# Fitting a helical minibinder to cell division protein kinase 5

This site on cell division protein kinase 5 from Rhabditida posed a problem of mixed chemistry. Its helices offered nonpolar side chains, while acidic and polar residues lay among them and in the adjoining loops. An 86-residue minibinder had to suit both kinds of surface.

Target sequence: MVSTPDVLFGAKLYNTSIDMWSAGCIFAEISNAGRPLFPGADVDDQLKRIFKMLGTPTDATWPGLSQLPEFKPMPLYHPSLTIGQVVPNLPARGRDLLQRLLICNPSRRIDAEVALRHDYFSDITDC

Starting binder: RVDDIQRRMEEFVEESKKSSSPELKKLLDKFYKEFSELIRRPQKNIEESASDDDDDDKEARKNERQLEDFIEFLLLLLKAWFKLVN

The two are predicted to dock like this:
């Protein structure tokens, strides 16, 4: 299980957004035949893998990022892969949900109440 | 309520394994374990936050509702994935 970027940068505050990120990582992994999305040996490796896929966050996209206790400057990665390339078996609705789970800024990340109502699950309820 | 949802997830996994290949059974076991571990962290926080303060009672009910929503979300993820591969 991959730690959130905010935890990796030393954020001390626990909230449910951490759990939603982890769910996104597992969701991607199960959609990719069990292969982890962000394998990494240490904090630097994990952050690089996360930012290479999602793009490096900035204070413009994540206010307060540079104030985190363990923040360090990272290269400005442009996303090298789309979600569709990493999880090609996910339909568009599933890819949208995954993108919303893997938002680096925890304040912008989808919460469980909203995620339950996502259109990806529209086919699960029996009529 | 939390226990009920977790039981429903376990039942879904066990029922799904009956019609699954050995490789799919391994994935079901793996992801049930991962989701169960993921649930423990917020459960521990709710239990550790429980106190005799009246304001904490409102917060505990809000946190419990959030945990219930989270577990339902995980169950839906598992169901949607199983439908997709099956």

Every structure and binding effect described here came from computation, not experiment. Each mutant was made from the incumbent, the best design so far, and its substitutions were kept only if it became the new incumbent. Substitutions always refer to the binder.

## Mutant 1

Binding was evaluated for Arg41 to Lys, Phe73 to Asp and Leu76 to Tyr, which together hurt predicted binding severely. No reliable pose emerged. Binder Phe73 had rested against target Met20, Leu97, Leu101, Ala115, Leu116 and Phe121, so burying a carboxylate there was the likeliest cause.

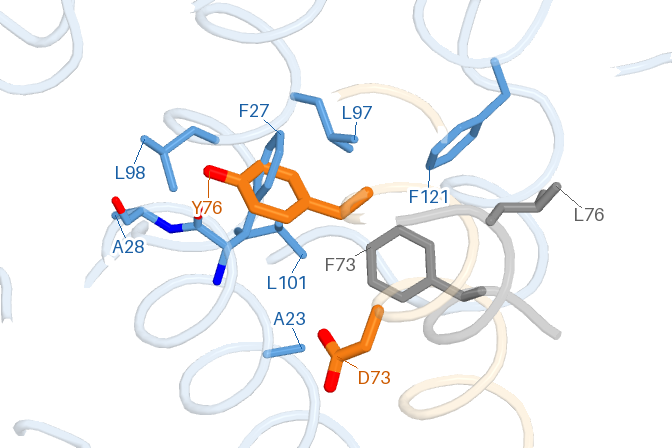
Phe73 to Asp and Leu76 to Tyr overlaid on the earlier pose, with old side chains gray, new ones orange, and target residues including Leu97, Leu101 and Phe121 blue. In every panel, a dashed line is a polar contact in that particular model; some don't hold up in repeat predictions, and the text doesn't count them.

## Mutant 2

Carrying Leu38 to Asn and Pro42 to Ile, the binder roughly matched the incumbent in predicted strength. Leu38 had lain against target Met1, Ser22 and Ala23, whereas Asn38 only grazed the surface. Ile42 preserved the contact with target Asp19, and binder Phe35 reached target Ala23, perhaps compensating.

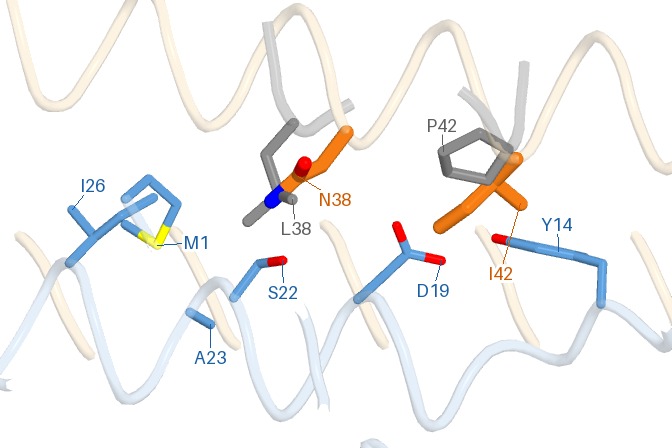
Leu38 to Asn and Pro42 to Ile near target Asp19, Ser22 and Ala23.

## Mutant 3

Leu38 to Tyr, Asn45 to Gln and Phe70 to Glu were assessed. Verdict: a predicted loss. Tyr38 added a hydrogen bond to the backbone of target Asp19, and Gln45 stayed against target Tyr14. Glu70, however, put an acid beside Asp19 where a ring had been, and repulsion plausibly outweighed the new bond.

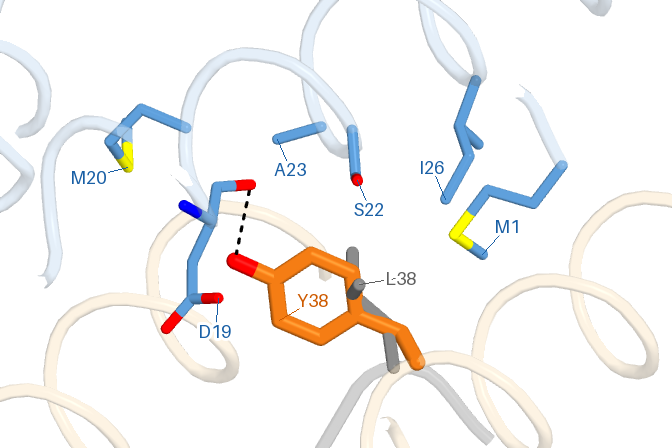
Leu38 to Tyr near target Met1, Asp19, Ser22 and Ala23.

## Mutant 4

Leu38 to Ile, Arg41 to Glu and Asp69 to Ala helped predicted binding, and this mutant became the incumbent. Ile38 exchanged target Met1 for Ile26. Ala69 removed a negative charge beside target Glu113, probably easing repulsion. Glu41 gave up a salt bridge to target Asp19, while binder Pro42 moved onto target Ser17 and Ile18, and binder Asn45 hydrogen-bonded to that serine. No single substitution could be credited.

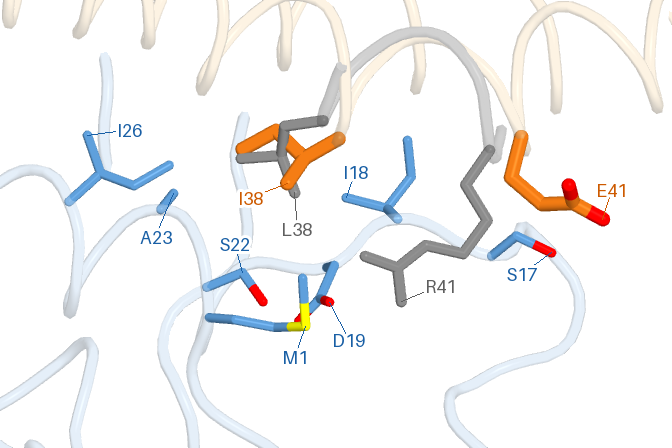
Leu38 to Ile and Arg41 to Glu near target Ser17, Asp19 and Ile26.

## Mutant 5

With Phe31 to His, Phe70 to Tyr and Ala80 to Val, the modelled interaction was far weaker than the incumbent's. Phe31 had covered target Glu29, Ile30 and Gly34, but the more polar His31 merely brushed Ile26. Tyr70 hydrogen-bonded to the backbone of target Asp19 yet lost Ile18, Ala23 and Ala112. Although Val80 added target Ile124, the lost packing apparently dominated.

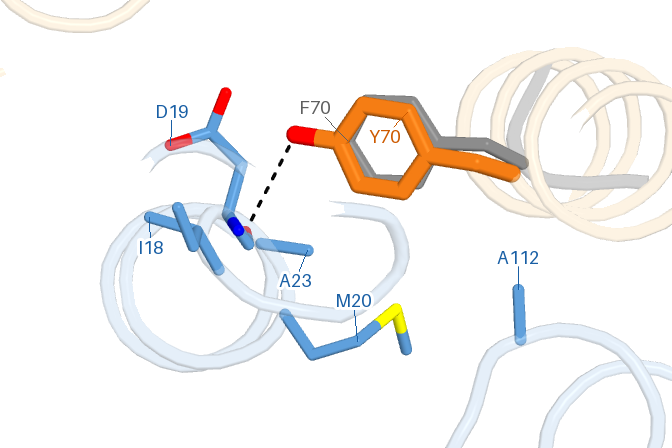
Phe70 to Tyr near target Ile18, Asp19 and Met20.

## Mutant 6

For Val13 to Thr and Phe70 to Val, the computed verdict was a loss. Neither residue at binder position 13 made steady contact. Val70 picked up target Thr16 but lost Ile18, Met20 and Ala23, suggesting that it was too small to replace the ring.

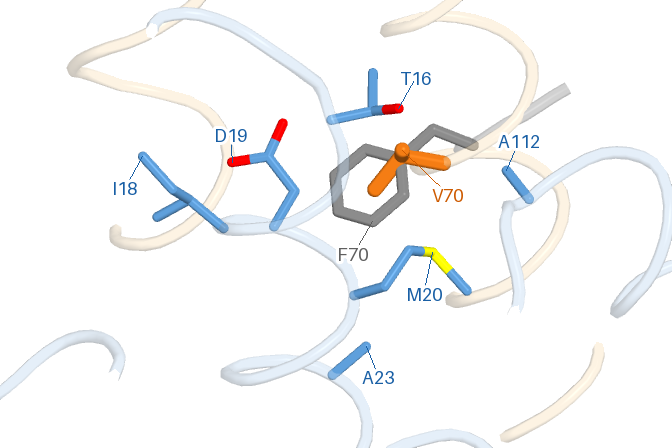
Phe70 to Val near target Thr16, Ile18, Met20 and Ala112.

## Mutant 7

Binding was evaluated for Pro42 to Leu and Asn45 to Gln, which were predicted to hurt it. Position 42 moved from target Ser17 and Ile18 to Asp19, and the longer Gln45 lost the hydrogen bond to target Ser17. The original pair seemed to fit this loop more closely.

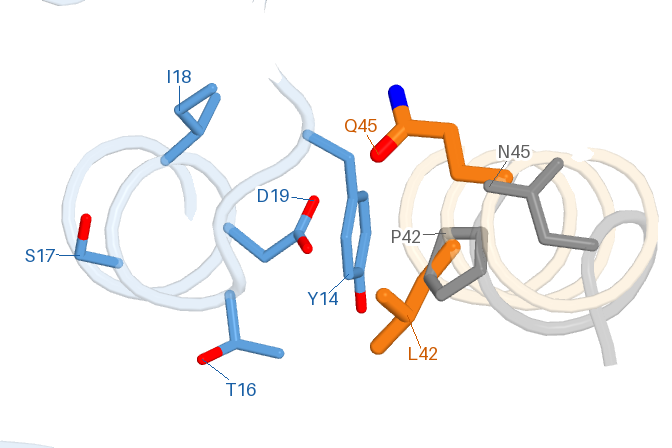
Pro42 to Leu and Asn45 to Gln near target Ser17, Ile18 and Asp19.

## Mutant 8

Carrying Ala69 to Val and Lys83 to Ser, the binder was expected to bind about as well as the incumbent. Val69 retained target Ala112 and Glu113. Ser83 dropped the lysine's hydrogen bond to the backbone of target Asp123, which may therefore have contributed little.

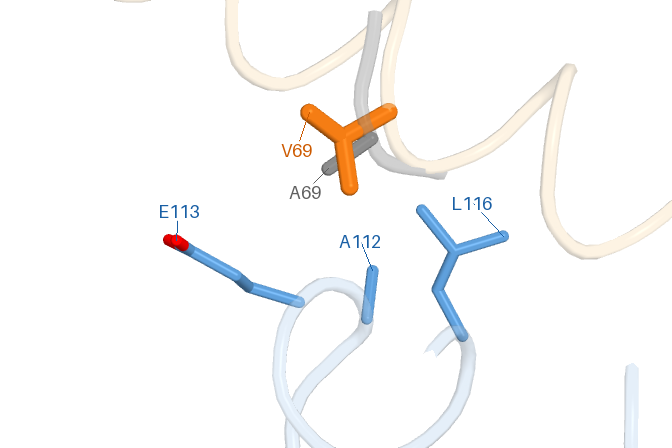
Ala69 to Val near target Ala112, Glu113 and Leu116.

## Mutant 9

Phe31 to Arg and Leu67 to Glu were assessed. Verdict: a large predicted loss. Arg31 held only target Ile30, Glu67 lost the leucine's contact with target Ile18, and binder Lys30 lost its salt bridge to target Glu29. Charged side chains were probably poor replacements at one or both positions.

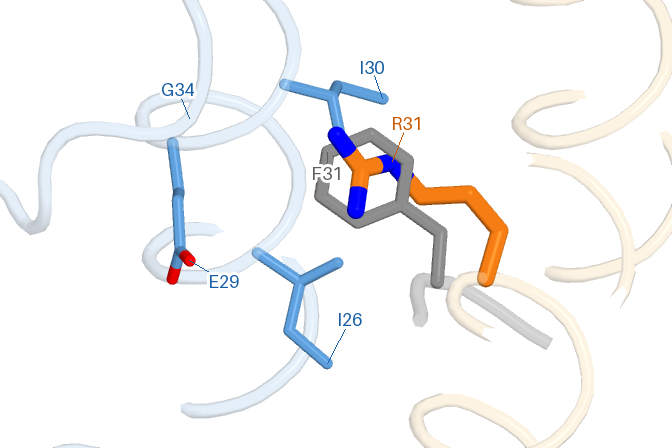
Phe31 to Arg near target Glu29, Ile30 and Gly34.

## Mutant 10

Glu10 to Arg, Glu14 to Lys and Phe31 to Met improved computed binding and were carried forward. Met31 kept target Ile30 and traded Glu29 and Gly34 for Phe27, while binder Trp81 gained target Phe27 and Ser31. A flexible nonpolar chain may have fitted better here. Binder positions 10 and 14 made no steady contact, but their charge reversals could have favored this acidic site from a distance.

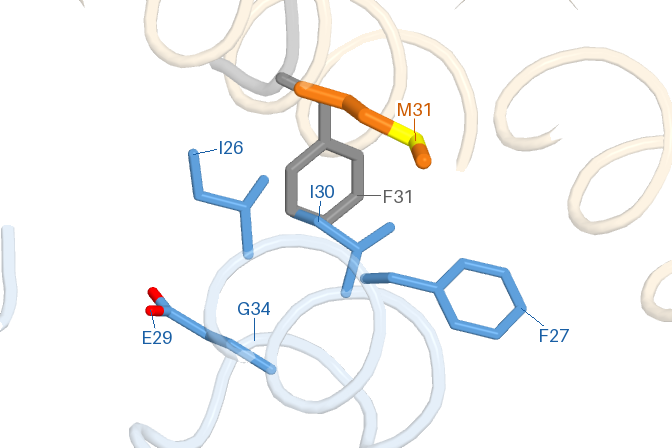
Phe31 to Met near target Phe27, Glu29 and Ile30.

## Mutant 11

With Ile38 to Phe, Phe73 to Tyr and Leu84 to Lys, the predicted interaction was far weaker. The binder could not be placed reliably, so the new contacts were unknown. Possible causes included a buried hydroxyl at position 73 and crowding where Ile38 had met target Ser22, Ala23 and Ile26.

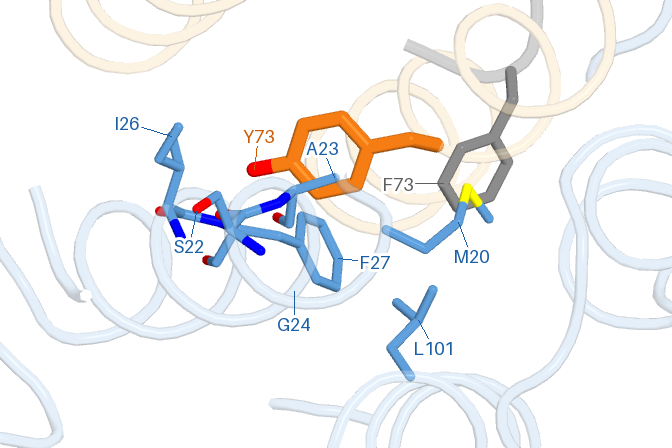
Phe73 to Tyr overlaid on the earlier pose, near target Met20, Phe27 and Leu101.

## Mutant 12

For Phe35 to Leu, Pro42 to Arg and Ala69 to Leu, the verdict was a predicted loss. Leu35 retained target Ile26, while Leu69 shifted from target Ala112 and Glu113 to Leu116. Arg42 left target Ser17 and Ile18 for a salt bridge with Asp19, which apparently could not repay the disturbed packing.

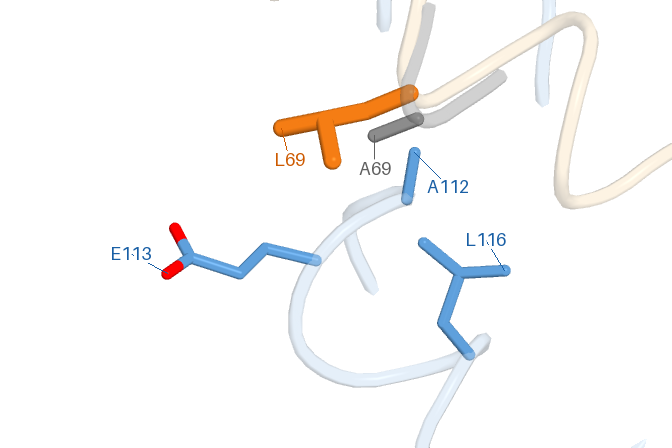
Ala69 to Leu near target Ala112, Glu113 and Leu116.

## Mutant 13

Binding was evaluated for Met31 to Phe, Asn63 to Leu and Phe70 to Leu, which weakened it in the model. Phe31 lacked methionine's contact with target Phe27, and Leu70 kept target Asp19 but lost Ile18 and Met20. Position 63 made no steady contact in either form, so reduced nonpolar packing was the likely explanation.

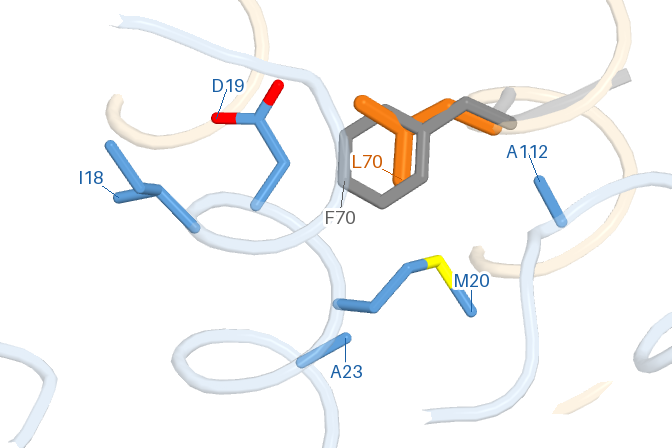
Phe70 to Leu near target Ile18, Asp19 and Met20.

## Mutant 14

Carrying Leu27 to Phe, Phe35 to Tyr and Ala69 to Arg, the binder fell far below the incumbent in predicted strength. The old residues had touched target Ile30, Ile26, and the Ala112 and Glu113 pair, respectively. All the replacements were larger, but without a dependable pose, crowding remained a guess.

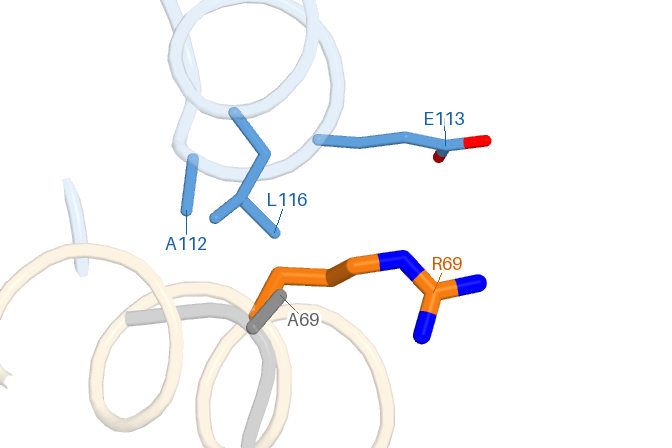
Ala69 to Arg near target Ala112, Glu113 and Leu116.

## Mutant 15

Pro42 to Asn and Leu84 to Phe were assessed. Verdict: a computed loss. Asn42 exchanged target Ser17 and Ile18 for hydrogen bonds to Tyr14 and Asp19, and Phe84 added target Pro91 to Asn89. Binder Met31, Ile38 and Phe70 each shed nonpolar contact, which may have cost more than the new bonds supplied.

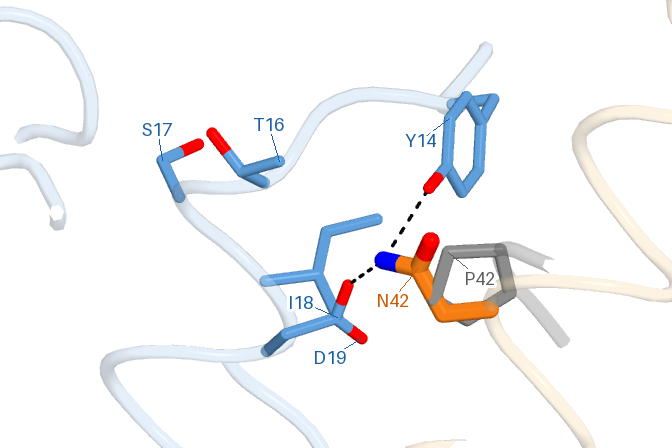
Pro42 to Asn near target Tyr14, Ser17, Ile18 and Asp19.

## Mutant 16

Phe70 to Met, Glu72 to Arg and Lys79 to Glu hurt predicted binding badly. Met70 lost target Ile18, while Arg72 stayed against target Leu116. Glu79 forfeited the lysine's salt bridge to target Asp126 and scarcely reached Ile124. Both poorer packing and an acid facing an acidic loop could have contributed.

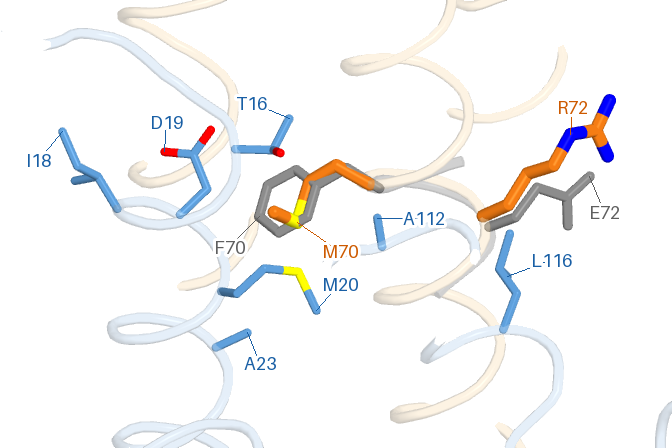
Phe70 to Met and Glu72 to Arg near target Ile18, Met20 and Leu116.

## Mutant 17

With Ala69 to Lys and Leu76 to Arg, the modelled interaction was stronger, and this mutant became the incumbent. Lys69 traded target Ala112 for Leu116 and formed a salt bridge with Glu113. Arg76 preserved the leucine's contacts with target Leu116 and Phe121, adding a hydrogen bond to the Leu116 backbone and a salt bridge to Asp126. Both long chains seemed to cover nonpolar surface while delivering positive charge to an acid.

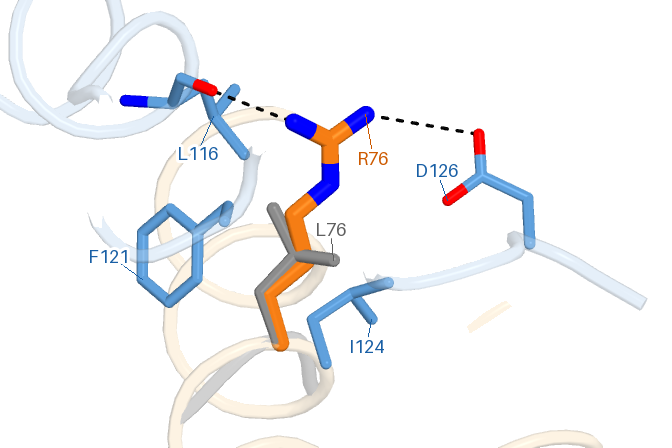
Leu76 to Arg near target Leu116, Phe121 and Asp126.

## Mutant 18

For Pro42 to Arg, Phe70 to Val and Glu72 to Leu, the verdict was a large predicted loss. Arg42 made no steady contact, and Val70 also lost target Ile18. Leu72 kept target Leu116 and removed an acid near Asp126, but the pose shifted and binder Lys30 lost its salt bridge to target Glu29. A looser hold around target Ile18 may have allowed the shift.

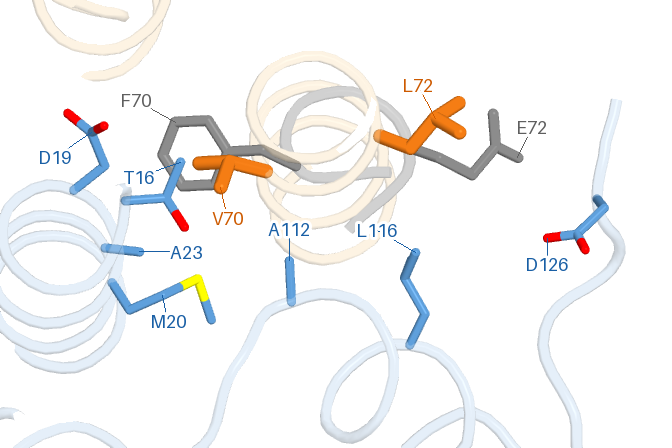
Phe70 to Val and Glu72 to Leu near target Asp19, Met20, Leu116 and Asp126.

## The resulting design

Mutant 17 was the best overall, with far better predicted binding than the start. It combined Ile38 and Glu41 from mutant 4, Arg10, Lys14 and Met31 from mutant 10, and its own Lys69 and Arg76.

Final binder: RVDDIQRRMREFVKESKKSSSPELKKLLDKMYKEFSEIIREPQKNIEESASDDDDDDKEARKNERQLEKFIEFLLRLLKAWFKLVN

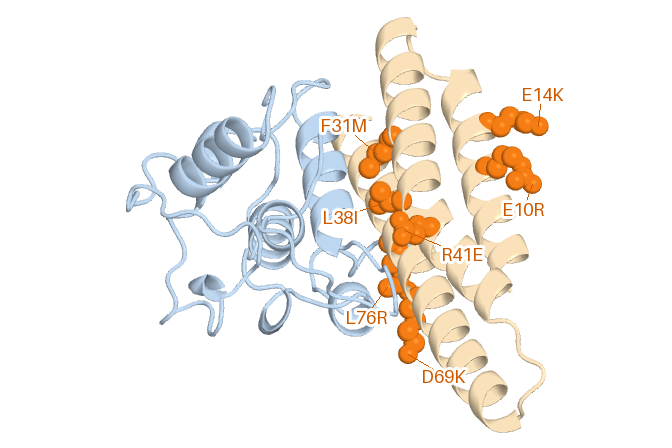
The final complex, with the target pale blue, the binder pale orange and side chains that differ from the start as orange spheres.

## What this target wants

The predictions favored a nonpolar center: binder Phe73 in the target patch around Met20, Leu101 and Phe121, and binder Phe70 across target Ile18, Asp19 and Met20. Every mutant replacing either ring fared worse, although neither was changed alone. On binder helix 2, the favored set was Met31 against target Phe27 and Ile30, Phe35 and Ile38 against target Ile26, and compact Pro42 with hydrogen-bonding Asn45 at target Ser17.

Around that center, the predictions favored long basic side chains, with binder Lys30, Lys69, Arg76 and Lys83 paired to target Glu29, Glu113, Asp126 and Asp123, respectively. Charge alone was no guarantee, since Lys83 appeared dispensable and Arg69 belonged to a heavily losing mutant.

The models argued against acids at binder positions 70, 73 and 79, polar residues at 31, and smaller or hydroxyl-bearing replacements for the central rings. New polar bonds generally accompanied predicted gains where nonpolar packing survived, and losses where it was given up.